Engineer: The target is a bacterial DUF5678 domain-containing protein: MAKQQDELIKVVPVRLSELWRKGLAVYERLREQLEREHWGKYVVIEPESGDYEVAPTRPEALLRMRQRHPDKVFISRRIGFLDKKRW

The starting antibody Fv, numbered sequentially along each chain, is: VH: QVQLVQSGAEVKKPGSSVKVSCKASGGTFSNFAISWVRQAPGQGLEWMGGINTKYRTINYAQKFQGRVTITADESTSTAYMELSSLRSEDTAVYYCARGLYYGSSGLYAAVGLLQIWGQGTTVTVSS VL: QSALTQPASVSASPGQSITISCTGTSSDSEFEPFLSWYQQHPGKAPKLLIFDDIMRASGVSHRFSGSKSGNTASLTISGLQAEDEADYYCSSYFSSYDAVFGTGTKVTVL

In silico complex, binder last:
Amino acid sequence: MAKQQDELIKVVPVRLSELWRKGLAVYERLREQLEREHWGKYVVIEPESGDYEVAPTRPEALLRMRQRHPDKVFISRRIGFLDKKRW
Amino acid sequence: QVQLVQSGAEVKKPGSSVKVSCKASGGTFSNFAISWVRQAPGQGLEWMGGINTKYRTINYAQKFQGRVTITADESTSTAYMELSSLRSEDTAVYYCARGLYYGSSGLYAAVGLLQIWGQGTTVTVSS
Amino acid sequence: QSALTQPASVSASPGQSITISCTGTSSDSEFEPFLSWYQQHPGKAPKLLIFDDIMRASGVSHRFSGSKSGNTASLTISGLQAEDEADYYCSSYFSSYDAVFGTGTKVTVL
């Protein structure tokens, strides 16, 4: 009688914003180095592993990351350009 | 290889609920994310939520939070979407779709990699 | 706001190329989202064409290509054929807590 409930997959809620938060943490950990050495390039980050690629163009970094992580979700940003006063 | 087969069309009254099933044929839901997407007549696609069957995680679109319930039954390879408190604007075709989703923490539920789609289930809400 | 805006319709003759734009209002985040593109023929479920802005899904013709610059993604269909007449949707997951679809573009082959 109660056994029918045991067949349903038990789940926990998650939010897509957690991907964002994890990716930001990776970038913040690397920010000083990336902005010093790679200003104006693109970084593509896999937020769960913290793996990343840097390249002059977003497609270059993306293709290398997709080759290593065929089934993961990525985030990307331009290095240094969140501060429009880049002096 | 895997196909998603959905339950048949439904006609519902306002205030009731509908539960649409999505059965995997030729495989299971294990190691995959299942998303639910609807399309009202003459309108675009609208993501409702998704479930990751490997990590047992779920994510609902904010618009549907509180009205939608997504579940899965591994023994029958079937996912379910239940929408409650139905209104006429809920009249739509409801699709299930399987994406490839792999994450160690189960943080991801829906991605732009919806490769396999069910045939759709028409739900009509009218008095 | 999680709107992805597309032109309502685009038309061209067989053999020509068309470009469909997809413009987001949520690109003011620290990260640039990745976009996917779907094709939908009347009465059929959508079909994934492009993911990660530029990657063709398995079995998709090289006539379809994707690109993205800033807040605008583009799908280009070269060598337009009759079977390309369909609705096209862009999609992103990063604009908020939700995955979103664009407003859709009807492509007519003249």

Analyst: Every structure and effect discussed here is computed, not measured.

Engineer: The first design is heavy-chain L107Q. This CDR-H3 leucine rests against target E18 and K22.

Analyst: That is a predicted loss. Glutamine only grazes target V14, and CDR-H2 loses a backbone hydrogen bond to target V12. Leucine probably suits the hydrocarbon stems of those charged side chains better.

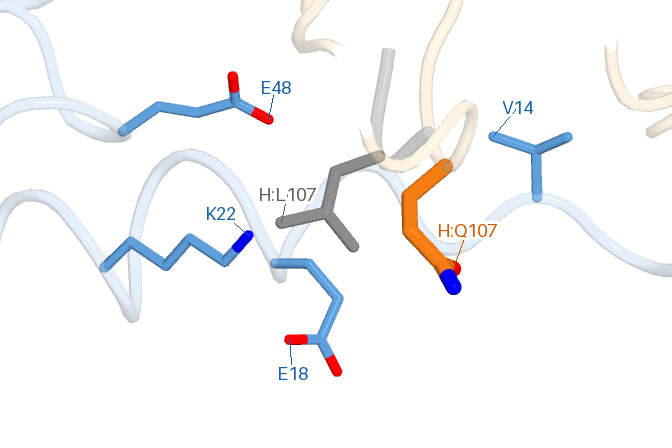
Heavy-chain L107Q near target V14, E18, K22 and E48, with the old side chain gray, the new one orange and target residues blue. Here and below, any dashes link polar atoms that lie close in one sampled model; the description keeps to bonds found in a majority of the models.

Engineer: What about light-chain F34V? The CDR-L1 ring lies against target R58, L62, F74, I75 and S76.

Analyst: The prediction is a loss. Valine reaches only L62, and is probably too short to fill this largely hydrophobic patch.

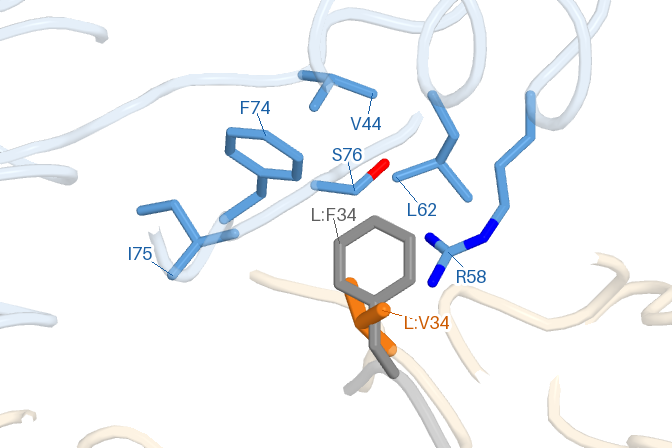
Light-chain F34V beside target R58, L62, F74, I75 and S76.

Engineer: Next come heavy-chain Y108L and light-chain Y97M. Y108 contacts target L19, E48 and V73, while Y97, in CDR-L3, brushes target L16.

Analyst: They bring a large predicted loss, with no reliable binding arrangement. Removing the better-connected ring at 108 is a plausible cause, but the two effects cannot be separated.

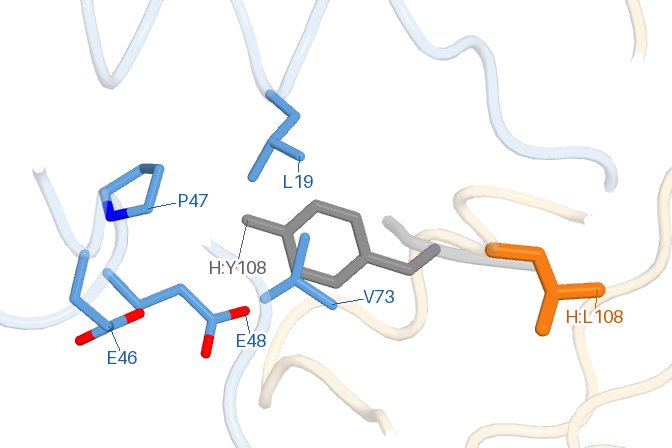
Heavy-chain Y108L near target L19, E48 and V73.

Engineer: And light-chain P33R with F94A? The proline's backbone hydrogen-bonds to target R58, and F94 skims target W20.

Analyst: A loss is predicted. R33 keeps the bond and reaches target W87, and A94 grazes target L16, but several heavy-chain contacts with target I9, V11 and P13 disappear. Proline may help shape CDR-L1, though either substitution could be responsible.

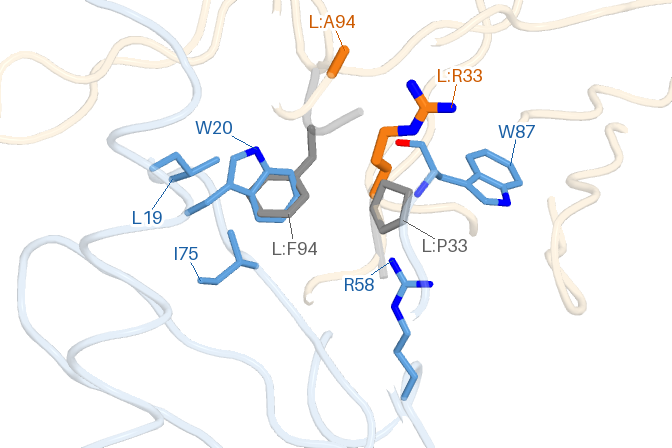
Light-chain P33R and F94A with target W20, R58 and W87.

Engineer: Take heavy-chain Y108G with light-chain S29I and M55K. Y108 has its contacts with target L19, E48 and V73. S29 just reaches target W20 and L82, and M55, in CDR-L2, leans on target L63.

Analyst: The predicted loss is large, and the complex has no dependable pose. Glycine removes the ring and lysine puts charge beside a leucine, so either could contribute.

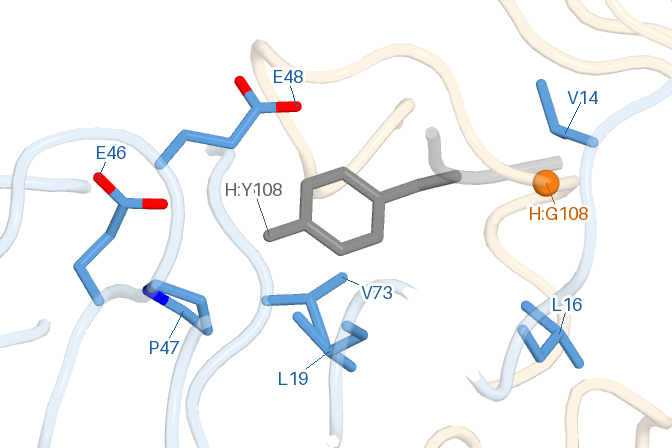
Heavy-chain Y108G overlaid on the parent's pose, near target L19, E48 and V73.

Engineer: How do heavy-chain Y102K and Y108F fare? Y102 has little contact with target D71 and K72, and Y108 again starts against target L19, E48 and V73.

Analyst: They give a predicted gain, and this design becomes the parent. K102 forms a backbone hydrogen bond with D71, and heavy-chain Y101 now meets K72 and V73. F108 has no consistent target contact here. CDR-H3 may be settling more favorably, but neither substitution can claim the credit alone.

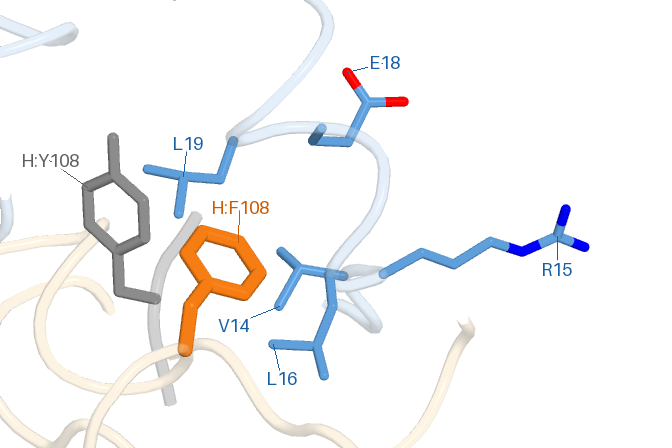
Heavy-chain Y108F near target L16, E18 and L19, with the old binder overlaid on the new pose.

Engineer: Now light-chain F31N and Y97G. F31 nestles among target W20, G23, L24, I75, S76 and R77, and Y97 now touches target R15.

Analyst: The result is a large predicted loss, without a credible pose. A small polar asparagine seems poorly suited to that hydrophobic pocket, and glycine may also loosen CDR-L3.

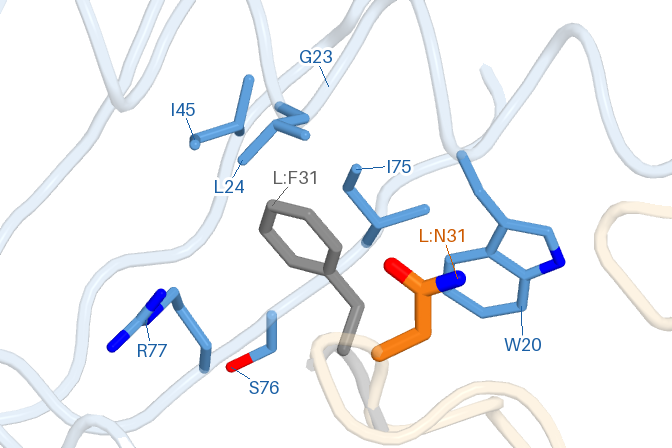
Light-chain F31N overlaid on the parent's pose, among target W20, L24, I75 and R77.

Engineer: What does light-chain M55I do alone? The methionine sits against target L63.

Analyst: It yields a predicted gain and is carried forward. Isoleucine keeps the L63 contact, while a few contacts elsewhere fade, so the contacts do not explain the gain. A less flexible hydrophobic side chain may cost less to hold in place.

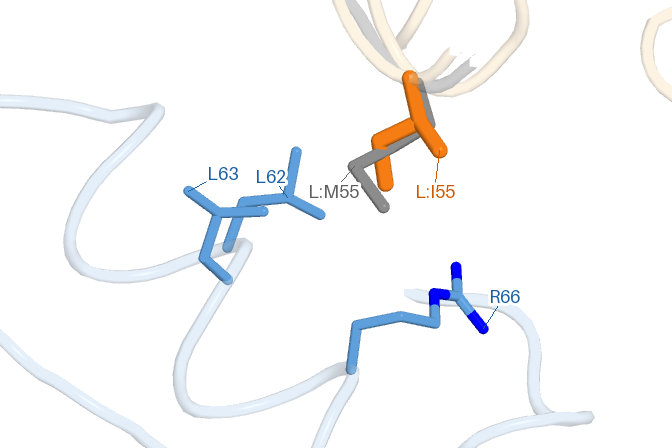
Light-chain M55I beside target L62, L63 and R66.

Engineer: Consider heavy-chain R56D with light-chain I55S. R56, in CDR-H2, shares a backbone hydrogen bond with target V12, and I55 covers target L63.

Analyst: Together they cause a large predicted loss, and the binder shifts. D56 only brushes target K10 through V12, and S55 has no lasting contact. Two separate footholds weaken at once, and either may account for it.

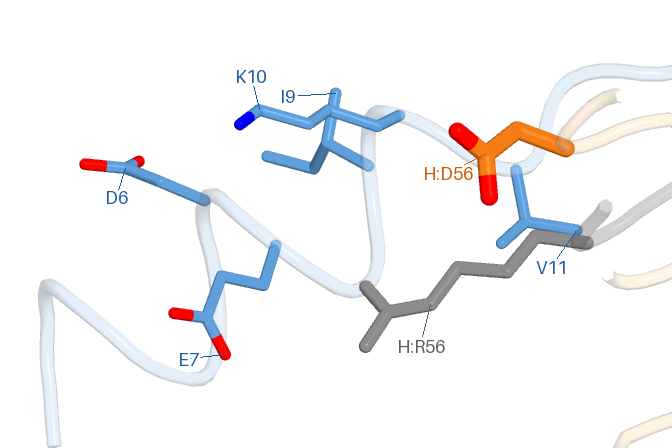
Heavy-chain R56D near target E7, I9, K10 and V11.

Engineer: And light-chain E30V with D52N? E30 touches target L24 and L82 but lies near the like-charged target E28. D52 contacts target L62 and forms a salt bridge with target R66.

Analyst: This pair comes out as a predicted loss. V30 makes a backbone hydrogen bond to target R77, and N52 keeps L62 but lacks the salt bridge. Losing that charge pair may outweigh any relief from repulsion.

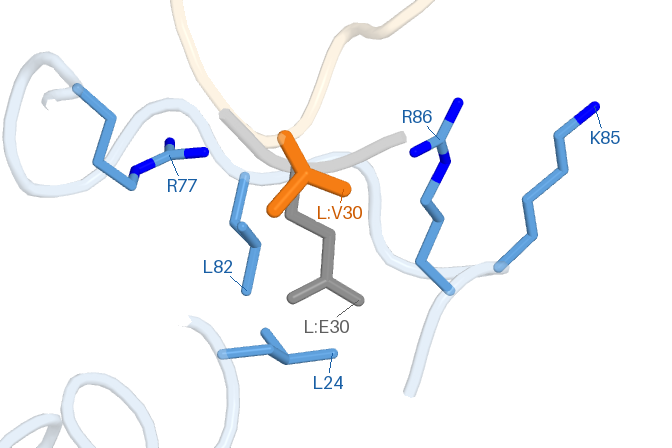
Light-chain E30V near target L24, R77 and L82.

Engineer: Next is heavy-chain I51F with light-chain D53G and S95N. I51 rests on target V11, and D53 pairs with the charge of target R58. S95 touches target W20 and hydrogen-bonds to target S17, backbone to backbone.

Analyst: A large loss is predicted, with no trustworthy pose. Glycine cannot make the salt bridge and phenylalanine may crowd V11, but the cause is unresolved.

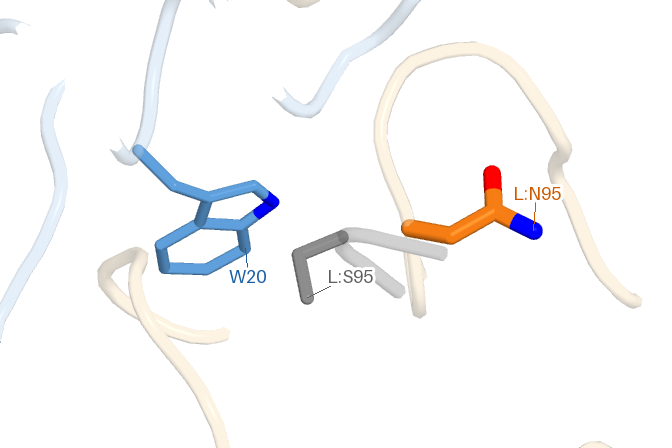
Light-chain S95N overlaid on the parent's pose, beside target W20.

Engineer: What of heavy-chain Y101V with light-chain D52G and Y93E? Y101 hydrogen-bonds to target R66 and touches target D71. D52 engages target L62 and R66. Y93 lies against target L16, L19 and W20 and hydrogen-bonds to the backbone of target F74.

Analyst: The design suffers a large predicted loss and moves on the target. V101 has no stable contact, G52 only grazes L62, and E93 only grazes R66. Removing two rings and a salt bridge probably costs too much, and glutamate is an unlikely fit for Y93's hydrophobic surroundings.

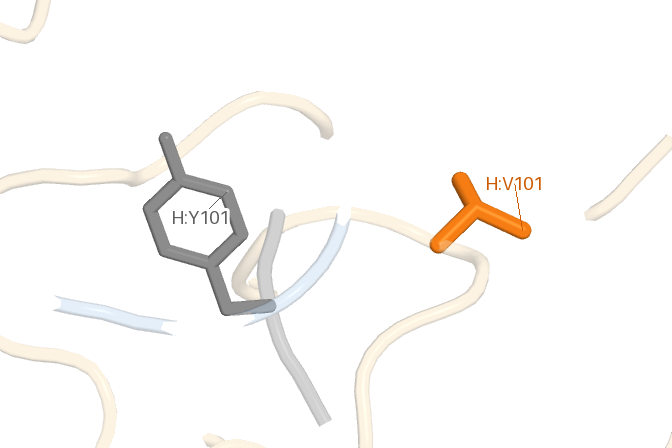
Heavy-chain Y101V, with the old binder overlaid on the new pose and no target residue close enough to draw.

Engineer: Then light-chain D28S, S95R and Y97N. D28 has no regular target contact, S95 meets target S17 and W20, and Y97 brushes target L16.

Analyst: These make a predicted gain and give us a new parent. S28 stays clear of the target and N97 still brushes L16. R95 lies against S17 and W20, without serine's backbone bond. Elsewhere, heavy-chain I51 and R56 reach target I9 and heavy-chain Y55 hydrogen-bonds to target K72, though both chains lose other contacts. Arginine's long side chain may suit the tryptophan, but its share is unknown.

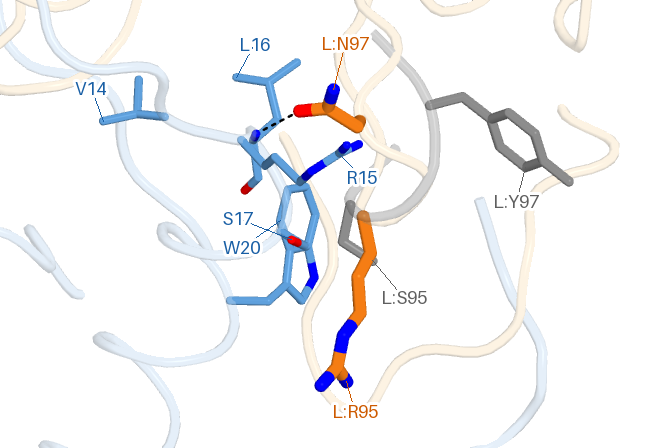
Light-chain S95R and Y97N near target L16, S17 and W20.

Engineer: How about light-chain F51V, D52E and I54P? Framework F51 leans on target R66, D52 engages target L62 and R66, and I54 touches target P59 and L62.

Analyst: Here the predicted loss is large, and no convincing pose emerges. Proline may distort CDR-L2, valine offers less surface, and glutamate may misplace the charge despite conserving it.

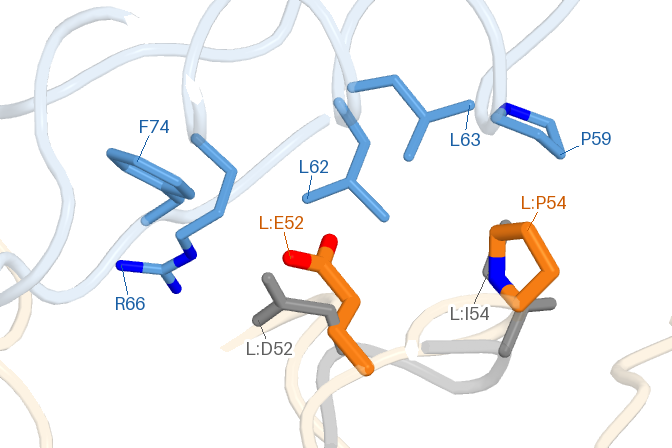
Light-chain D52E and I54P overlaid on the parent's pose, near target P59, L62 and R66.

Engineer: Take heavy-chain Y101S and L107Y with light-chain F31L. Y101 now touches target P70 and D71, and L107's backbone hydrogen-bonds to target E48. F31 occupies its pocket beside target W20, now reaching target Y27 and I45 too.

Analyst: The prediction is essentially unchanged, so the parent stays. S101 only skims D71, while Y107 keeps the backbone bond and lies against target V14, K22 and E48. L31 retains much of the pocket but misses target Y27, I45 and S76. Leucine seems tolerable there, although the new tyrosine could be offsetting a cost.

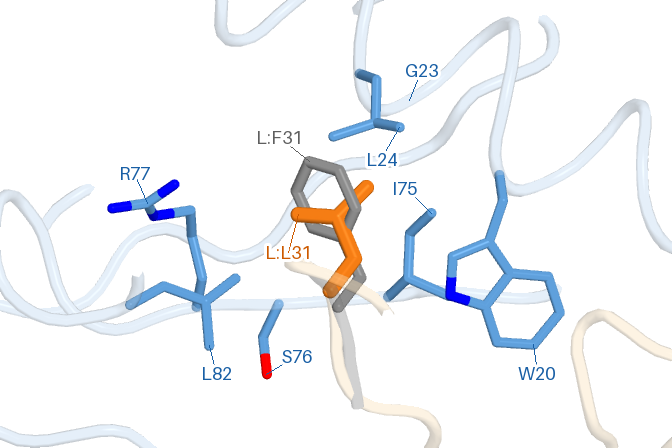
Light-chain F31L among target W20, G23, L24, I75 and R77.

Engineer: And heavy-chain S105P with light-chain F31W and D53W? S105 shares a backbone hydrogen bond with target D71, F31 fills the pocket by target W20, and D53 forms a salt bridge with target R58.

Analyst: They produce a large predicted loss, leaving the pose undetermined. Proline cannot donate a backbone hydrogen bond, W31 may overfill the pocket, and W53 gives up the charge pair. Any of these could matter.

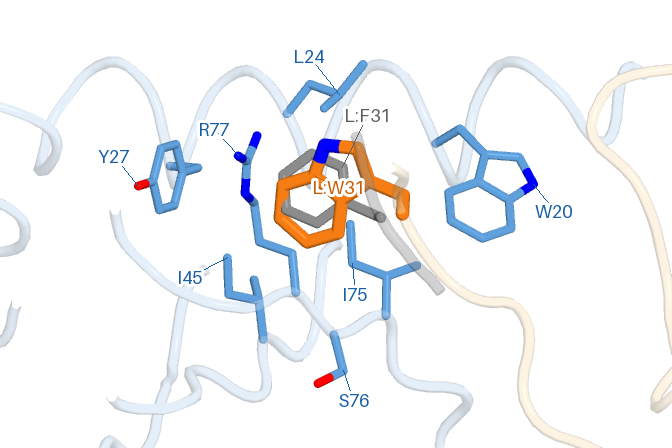
Light-chain F31W overlaid on the parent's pose, among target W20, L24, Y27 and I75.

Engineer: Which design is best overall?

Analyst: The one carrying heavy-chain Y102K and Y108F with light-chain D28S, M55I, S95R and Y97N. It shows a large predicted gain over the start and a confidently modelled interface, where F108 now rests on target L16, E18 and L19.

Its sequence is: VH: QVQLVQSGAEVKKPGSSVKVSCKASGGTFSNFAISWVRQAPGQGLEWMGGINTKYRTINYAQKFQGRVTITADESTSTAYMELSSLRSEDTAVYYCARGLYKGSSGLFAAVGLLQIWGQGTTVTVSS VL: QSALTQPASVSASPGQSITISCTGTSSSSEFEPFLSWYQQHPGKAPKLLIFDDIIRASGVSHRFSGSKSGNTASLTISGLQAEDEADYYCSSYFRSNDAVFGTGTKVTVL

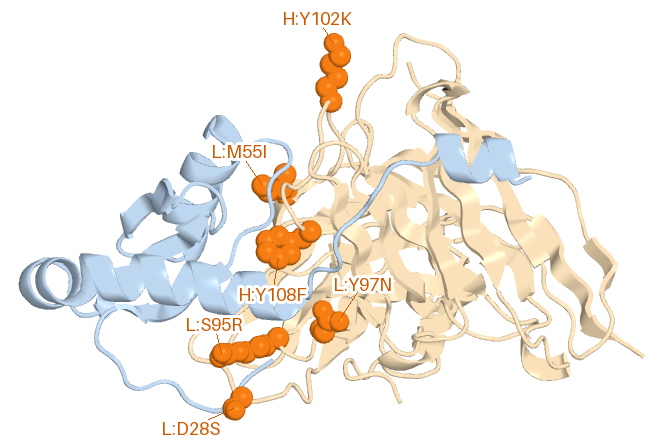
The final complex, with the target pale blue, the binder pale orange and side chains that differ from the start as orange spheres.

Engineer: What does this target want from a binder?

Analyst: The predictions favor hydrophobic packing backed by acidic partners for its arginines. On the light chain, that means phenylalanine at 34 against target L62 and F74, phenylalanine or perhaps leucine at 31, tyrosine at 93, and isoleucine at 55 against target L63. Light-chain E32 and D53 pair with target R58, and D52 with target R66. On the heavy chain, they favor an aromatic ring at 108, leucine or perhaps tyrosine at 107, and preserved backbone bonds from R56, I58 and A72 to the target's I9 to V14 stretch.

They disfavor shrinking light-chain F34 to valine or putting glutamine at heavy-chain 107. More tentatively, since the substitutions came in groups, avoid removing those salt bridges, making light-chain 31 polar or oversized, and adding glycine or proline to the contacting loops.